# A minibinder against a helical face of a DUF7344 protein

The surface covered by this binder was a largely helical patch on a DUF7344 domain-containing protein from Haladaptatus, with aromatic and aliphatic side chains bordered by charged ones.

Target sequence: MQSSNDLNHRGTSDNRNRIISVEDVFEVLTAPERRAVLYVLCRRQKPMAVEELSEDVASVQIGNARDTPERLITSLRHVHLPKLEQFSLVQYDCDSNSVEINRLPLRLKRYLRFTAEDELGVCSEDATA

Starting minibinder, 71 residues: MHYSNVERRLEVRRKGHNYTVIAYVENGRIRINVRKDGKEILDVSAPIDPGTDVEEFVDRVLKLAAIIFVQ

Backbone model:
Amino acid sequence: MQSSNDLNHRGTSDNRNRIISVEDVFEVLTAPERRAVLYVLCRRQKPMAVEELSEDVASVQIGNARDTPERLITSLRHVHLPKLEQFSLVQYDCDSNSVEINRLPLRLKRYLRFTAEDELGVCSEDATA
Amino acid sequence: MHYSNVERRLEVRRKGHNYTVIAYVENGRIRINVRKDGKEILDVSAPIDPGTDVEEFVDRVLKLAAIIFVQ
């Protein structure tokens, strides 16, 4: 009998990723801007200023919402980043104007891998056979 | 198969299975349905972002669903 000084009935992080439904994943992924944000942030793995993020998102070239840099930044601040934060996919700090990726739910990562492979022409983060 | 209304459909064969992917607008939301060999494997809906060209959006969501579920 081993007794660690922690309870073993809770506190396990076997589901530390938040439960996210297929419908919620589709709500997140329907906007090419939100997919592009996730691609950029997953690649960087560190906080980015919103302006820098907007430039990188524009360079991904997957969507029509990039008519002007000003329109893109506005939609990121008022529509897309709030939506991603609502699902706890990013931390968006308005005071510091910075965005950082959270650990993504496994279902979202799986679907995002498929979209990235299709629209970016890259292999997934997972070195699959 | 091409439909000219606010609905788009794609039929794809992959790895020996036939898929039907349908995306359409219903009650101001986008609805997505996928069938594999005649069996429904997905039926979900999501809000449409404001200011979106709806027919273009439906085309993009159709492709999104195919990318994700036609595996």

The binder's I32, L42 and V44, on its third and fourth strands, met target F26, as did L64, A65 and F69 on its helix. That helix ran from target T30 and P32 across to Y111 and F114. Binder D49 and K63 formed salt bridges with target R34 and D118, respectively.

However plausible, the structures and binding effects described here were computed, not measured.

## The helix and the neighbouring strand

The first mutant, R60H/A65Y, was predicted to bind much more weakly than the start. Binder R60 had rested against target P32, and A65 against target F26. The mutant could not be placed reliably on the target. A tyrosine may have been hard to fit where a methyl group had been, but the two changes were not separated.

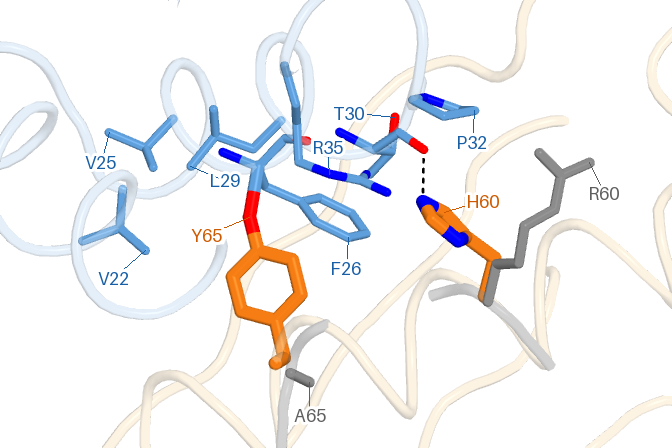
R60H/A65Y near target F26, T30 and P32, with old side chains in gray, new ones in orange and target residues in blue. Here and below, any dashes link polar atoms that lie close in one sampled model; only those that persist from model to model count as bonds in the text.

With V44N/L64Q, predicted affinity decreased sharply. Binder V44 had touched target E23 and F26, while L64 had covered F26, L29 and T30. No convincing complex emerged, probably because amides are costly to bury against a greasy surface without hydrogen-bond partners.

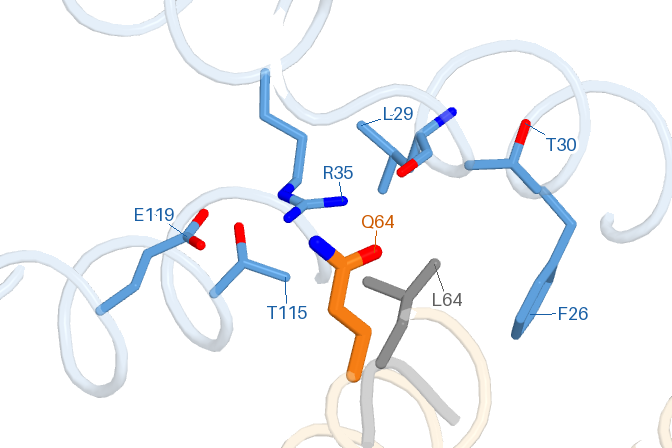
L64Q laid onto the earlier design's pose, beside target F26, L29 and T30.

E56D/I67S left predicted affinity about the same. Binder E56 had only grazed target N64, and aspartate found no steady partner. Serine at 67 kept the contact with target D118 but gave up those with F114 and T115, suggesting that this packing contributed little. The starting design was retained.

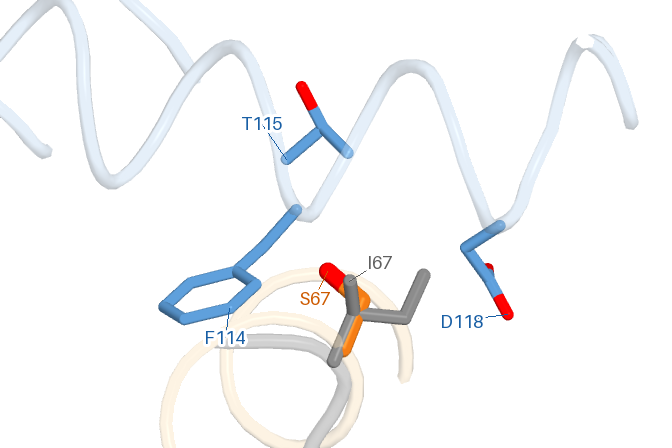
I67S with target F114, T115 and D118.

The predicted effect of D49L/L64K was strongly negative. Leucine could not replace the salt bridge to target R34, and lysine introduced a charge where binder L64 had lain against target F26 and L29. Either could explain why no dependable binding mode was found.

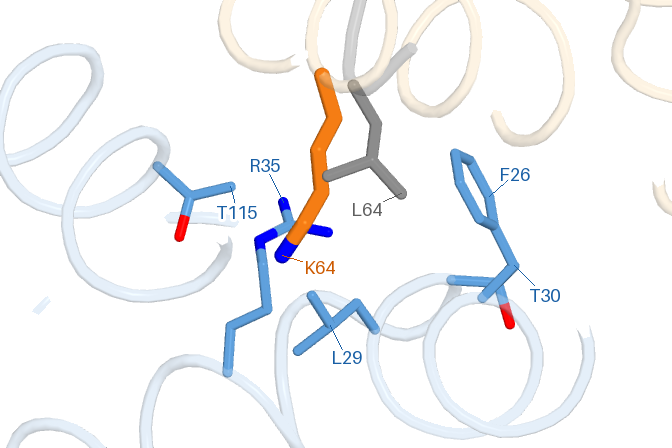
L64K superimposed on the earlier pose, near target F26, L29, T30 and R35.

L42F/A65R was also predicted to bind far more weakly. Both original side chains had touched target F26, and the mutant's position was uncertain. Crowding around that ring seemed plausible, as did the cost of removing water from a charged arginine.

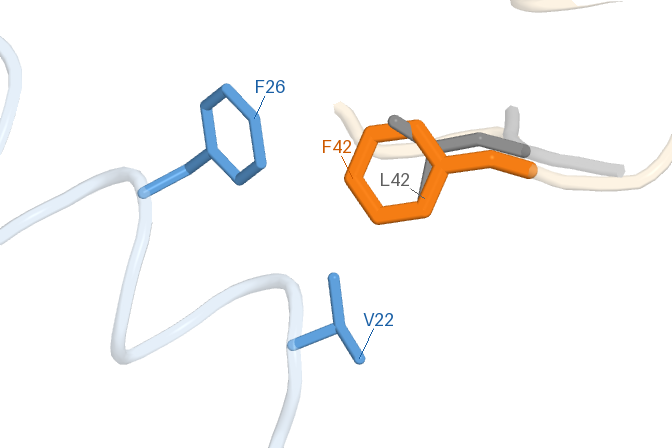
L42F laid onto the earlier pose, with target V22 and F26.

## The end of the helix and the aromatic patch

For E56Q/Q71Y, predicted affinity decreased. Neither new side chain held a steady target contact, whereas binder E56 had brushed target N64 and Q71 had leaned on F114. Binder I67 also lost target T115, and F69 lost Y111. An extra ring near the target's aromatics thus came with less packing, perhaps because the end of the helix shifted.

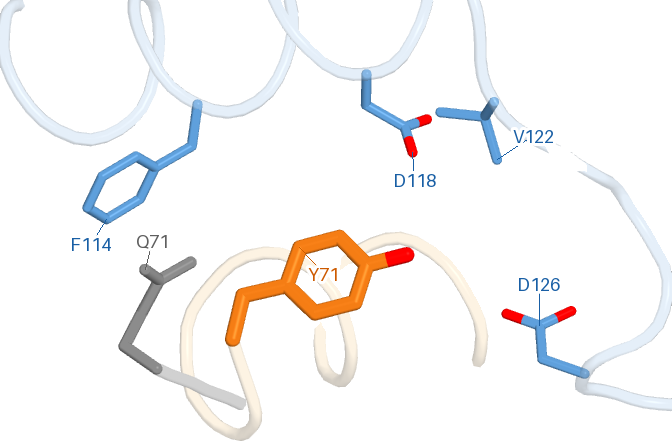
Q71Y with target F114, D118, V122 and D126.

A65F/F69W had a negative predicted effect. Binder F65 reached target L29 as well as F26, while W69 kept V22 and Y111 but lost F26. Binder I30 and A46 gained contact with F26, yet L64 came away from both F26 and L29, and R60 left target P32 for the like-charged R35. The larger rings appeared to displace existing packing as they made their own.

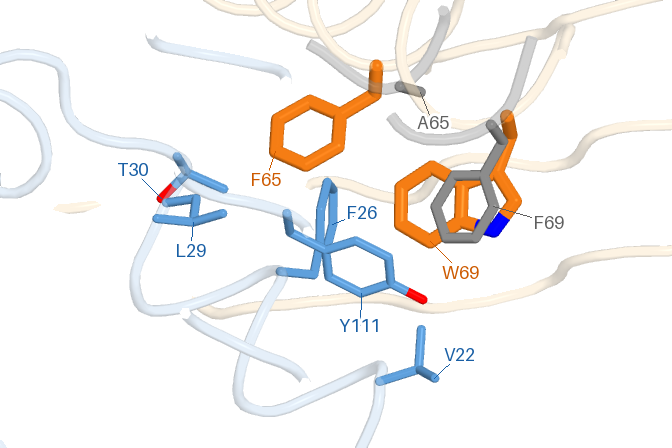
A65F/F69W among target V22, F26, L29 and Y111.

D49Q/F69W was predicted to bind more weakly. Here tryptophan kept the phenylalanine's target partners, V22, F26 and Y111, and binder L42 gained V22. Glutamine at 49 lost the salt bridge to target R34 and made no lasting contact instead. That loss was the more visible explanation, although a cost from tryptophan could not be excluded.

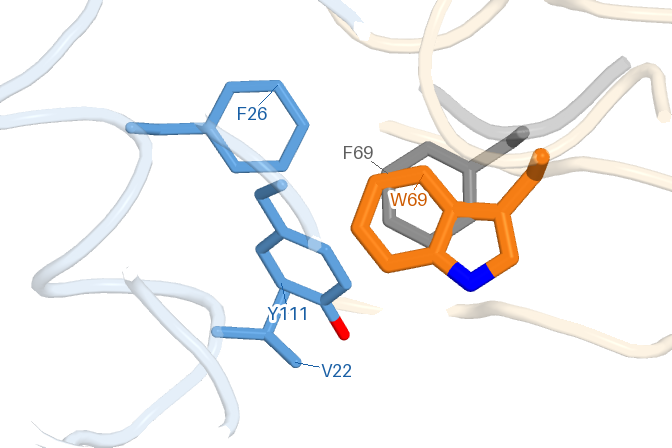
F69W with target V22, F26 and Y111.

With A66K/I68L, predicted affinity increased. Binder I68 had touched target Y111, and leucine, which branches farther from the backbone, reached F114 too. Binder L42 also picked up target V22. Position 66 had no steady target contact before or after, so a better fit against the aromatics was the likelier cause, though it was not isolated. This became the best design so far, and both changes were carried forward.

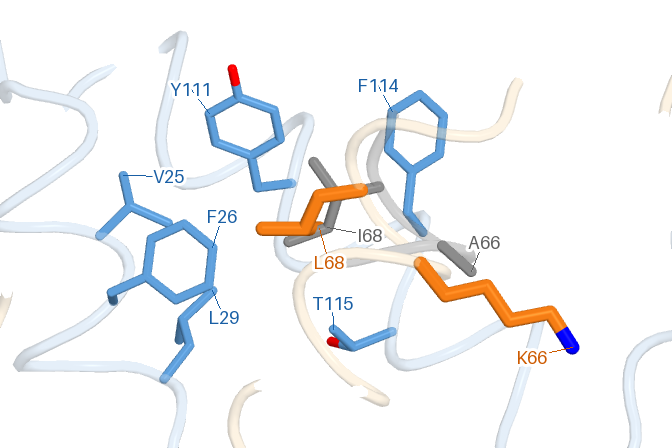
A66K/I68L with target residues including F26, Y111 and F114.

## The strands and the adjoining loop

I32M/A46W was predicted to bind much more weakly than that design. Methionine at 32 preserved the contact with target F26. Binder A46 had only skimmed target E23, F26 and E27, whereas tryptophan pressed against the latter two. Binder L68 gained F26, but V44 lost target V22 and F26, and P47 lost E27. The indole may have wedged the strand away from the surface.

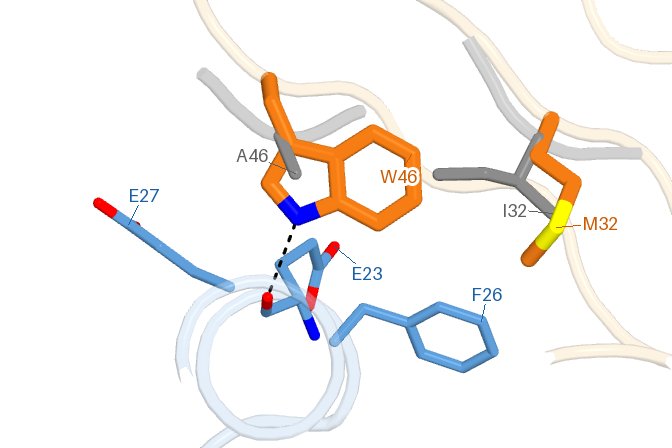
I32M/A46W beside target E23, F26 and E27.

Predicted affinity decreased steeply for D49K/F69I, which had no well-defined placement. Binder D49 had paired with target R34, so lysine would turn an attraction into a repulsion. Isoleucine, meanwhile, lacked the broad ring with which binder F69 had spanned target V22, F26 and Y111. Both changes may have contributed.

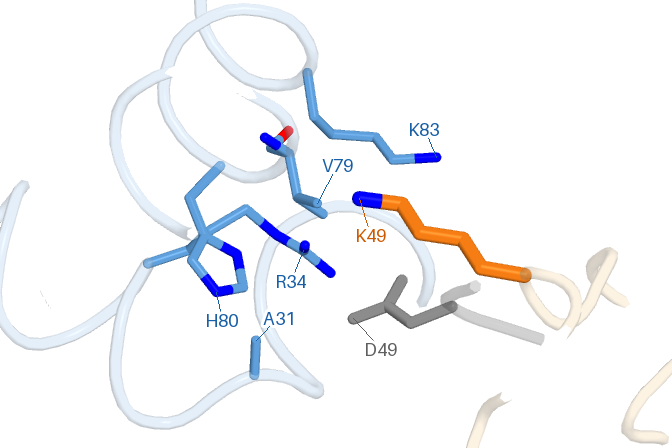
D49K laid onto the earlier pose, near target R34, V79, H80 and K83.

## Along the face of the helix

K63R/L64I was predicted to bind about as tightly as the best design so far. Binder K63 had by now only a marginal contact with target D118, while arginine formed salt bridges with D118 and E119 but approached the positive R35. Isoleucine at 64 kept target F26 and exchanged L29 and T30 for R35. Gains and losses may have cancelled, and neither change was kept.

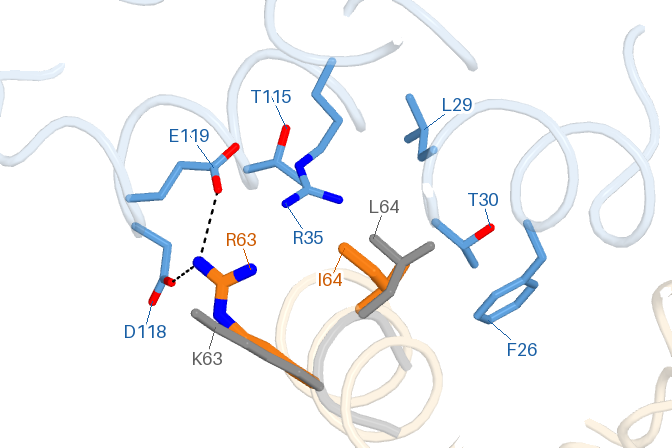
K63R/L64I with target F26, L29, R35, D118 and E119.

For F57I/V61H, the predicted effect was negative. Binder F57 had lain against target T30, which the shorter isoleucine no longer held. Histidine at 61 retained valine's contacts with target F26 and T30, but its polar ring may have suited that setting less well.

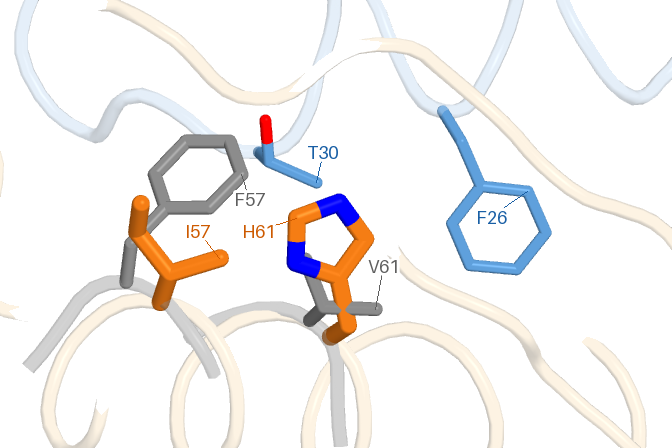
F57I/V61H beside target F26 and T30.

E56L/A65L brought a large decrease in predicted affinity. In the best design so far, binder E56 donated no packing of note but hydrogen-bonded to target N64, and A65 sat against F26. The mutant gave no trustworthy complex. Since position 56 had earlier lost its light contact without evident cost, suspicion fell more on leucine's fit at 65.

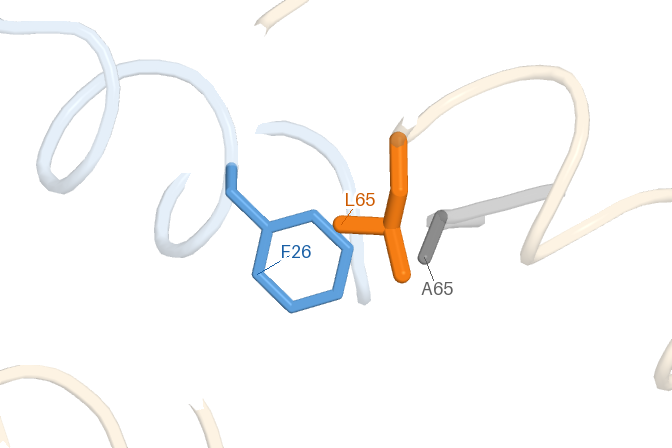
A65L next to target F26.

T52V/F69E was predicted to bind far more weakly, and its placement was unresolved. Binder T52, in the loop, had no steady target partner, while F69 had contacted target V22, F26 and Y111. Putting a carboxylate in that hydrophobic cluster was the more likely source of trouble.

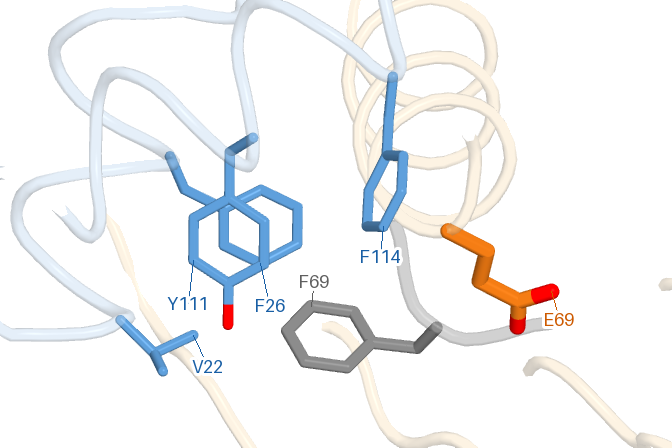
F69E superimposed on the earlier pose, with target V22, F26, Y111 and F114.

V44A/L64Y had a strongly negative predicted effect. Binder V44 had covered target V22, E23 and F26, and L64 had covered F26, L29 and T30. Alanine might have left a gap on one side of F26 while tyrosine crowded the other, but there was no reliable structure to confirm it.

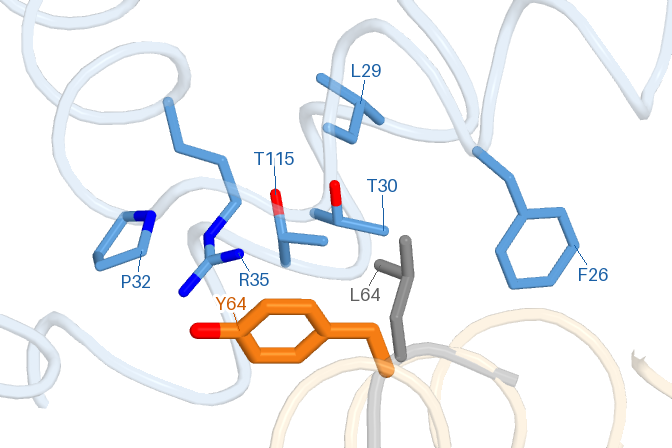
L64Y laid onto the earlier pose, near target F26, L29, T30 and R35.

With A65S/F69A, predicted affinity again decreased greatly, and no clear binding mode remained. Serine added a hydroxyl where binder A65 had met target F26, while alanine at 69 removed the ring that had reached target V22, F26 and Y111. Shrinking the nonpolar surface there probably left too little to hold the patch.

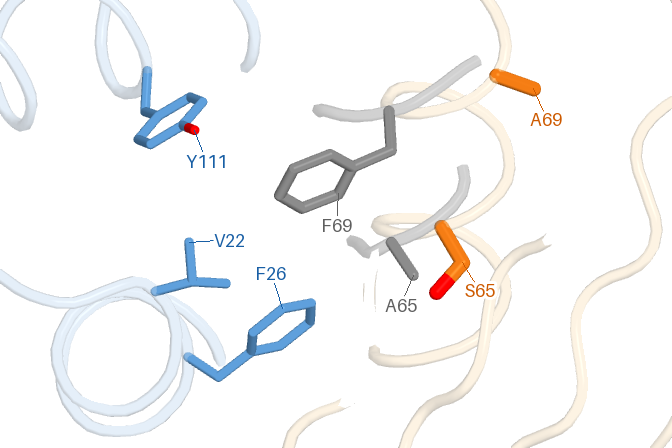
A65S/F69A laid onto the earlier pose, with target V22, F26 and Y111.

## The rim near target T30 and P32

I30A/R60Q was predicted to bind more tightly. Binder position 30 had no steady target contact in either form. Glutamine at 60 kept arginine's contact with target P32 and added T30. Binder K63 gained a salt bridge to target E119 while nearing R35, and Q71 lost F114. Removing a positive charge near target R35 may have helped, but an indirect effect of I30A was also possible. Both changes were carried into the new best design so far.

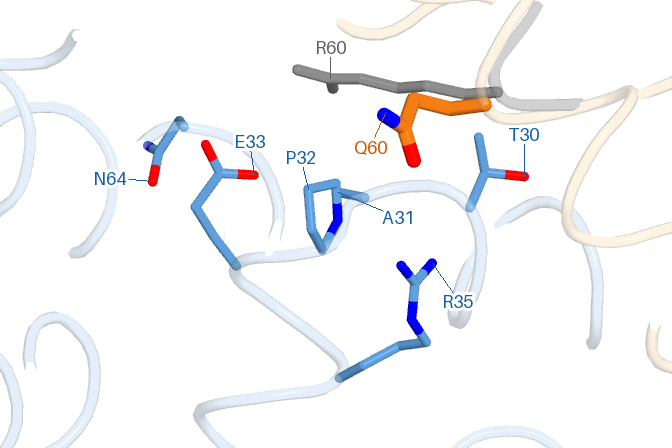
R60Q with target residues including T30, P32 and R35.

Q60H/V61L left predicted affinity essentially unchanged and was not adopted. Histidine still touched target T30 and P32, and leucine still touched F26 and T30. Binder D49 gained target V79 and L68 gained F26, while A46 lost F26 and K63 lost its bridge to E119. Tolerance of histidine here pointed to A65Y as the main problem in the first mutant, although the backgrounds differed.

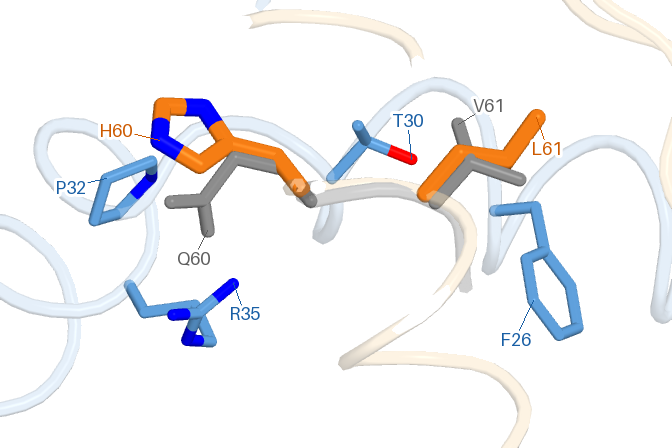
Q60H/V61L beside target F26, T30, P32 and R35.

## The interface as a whole

The best design overall carried I30A/R60Q/A66K/I68L and was predicted to bind much more tightly than the start.

Final sequence: MHYSNVERRLEVRRKGHNYTVIAYVENGRARINVRKDGKEILDVSAPIDPGTDVEEFVDQVLKLAKILFVQ

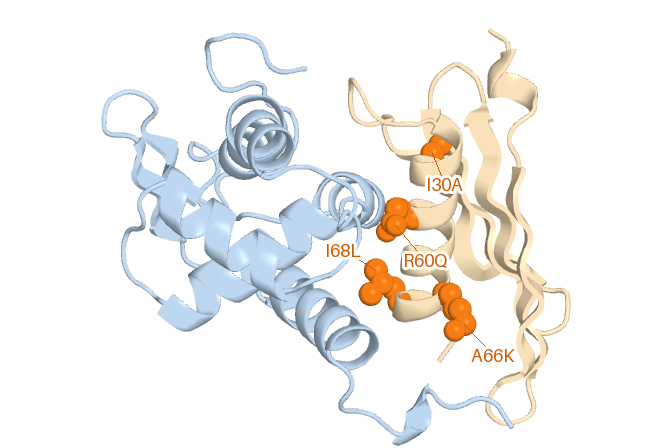
The final complex, with the target in pale blue, the binder in pale orange and side chains that differ from the start as orange spheres.

Its confidently modelled interface centred on target F26, enclosed by binder I32, L42, V44, A46, V61, L64, A65 and F69. Around this core, binder S45 made a backbone hydrogen bond to target E23, and binder D49, E56 and K63 paired with target R34, R66 and E119, respectively.

Because every mutant carried paired changes, preferences at single positions remained inferences. The predictions favored a close-fitting hydrophobic socket for target F26, with binder valine at 44, alanine at 46 and 65, aliphatic side chains at 61 and 64, and phenylalanine at 69. Farther out, they favored leucine at 68 against target Y111 and F114, phenylalanine at 57 against T30, aspartate at 49 opposite R34, and a neutral polar residue at 60 beside P32. They argued against adding bulk at binder 46 or 65, putting polar or charged groups in the socket, replacing the phenyl ring at 69, or giving up the negative charge at 49.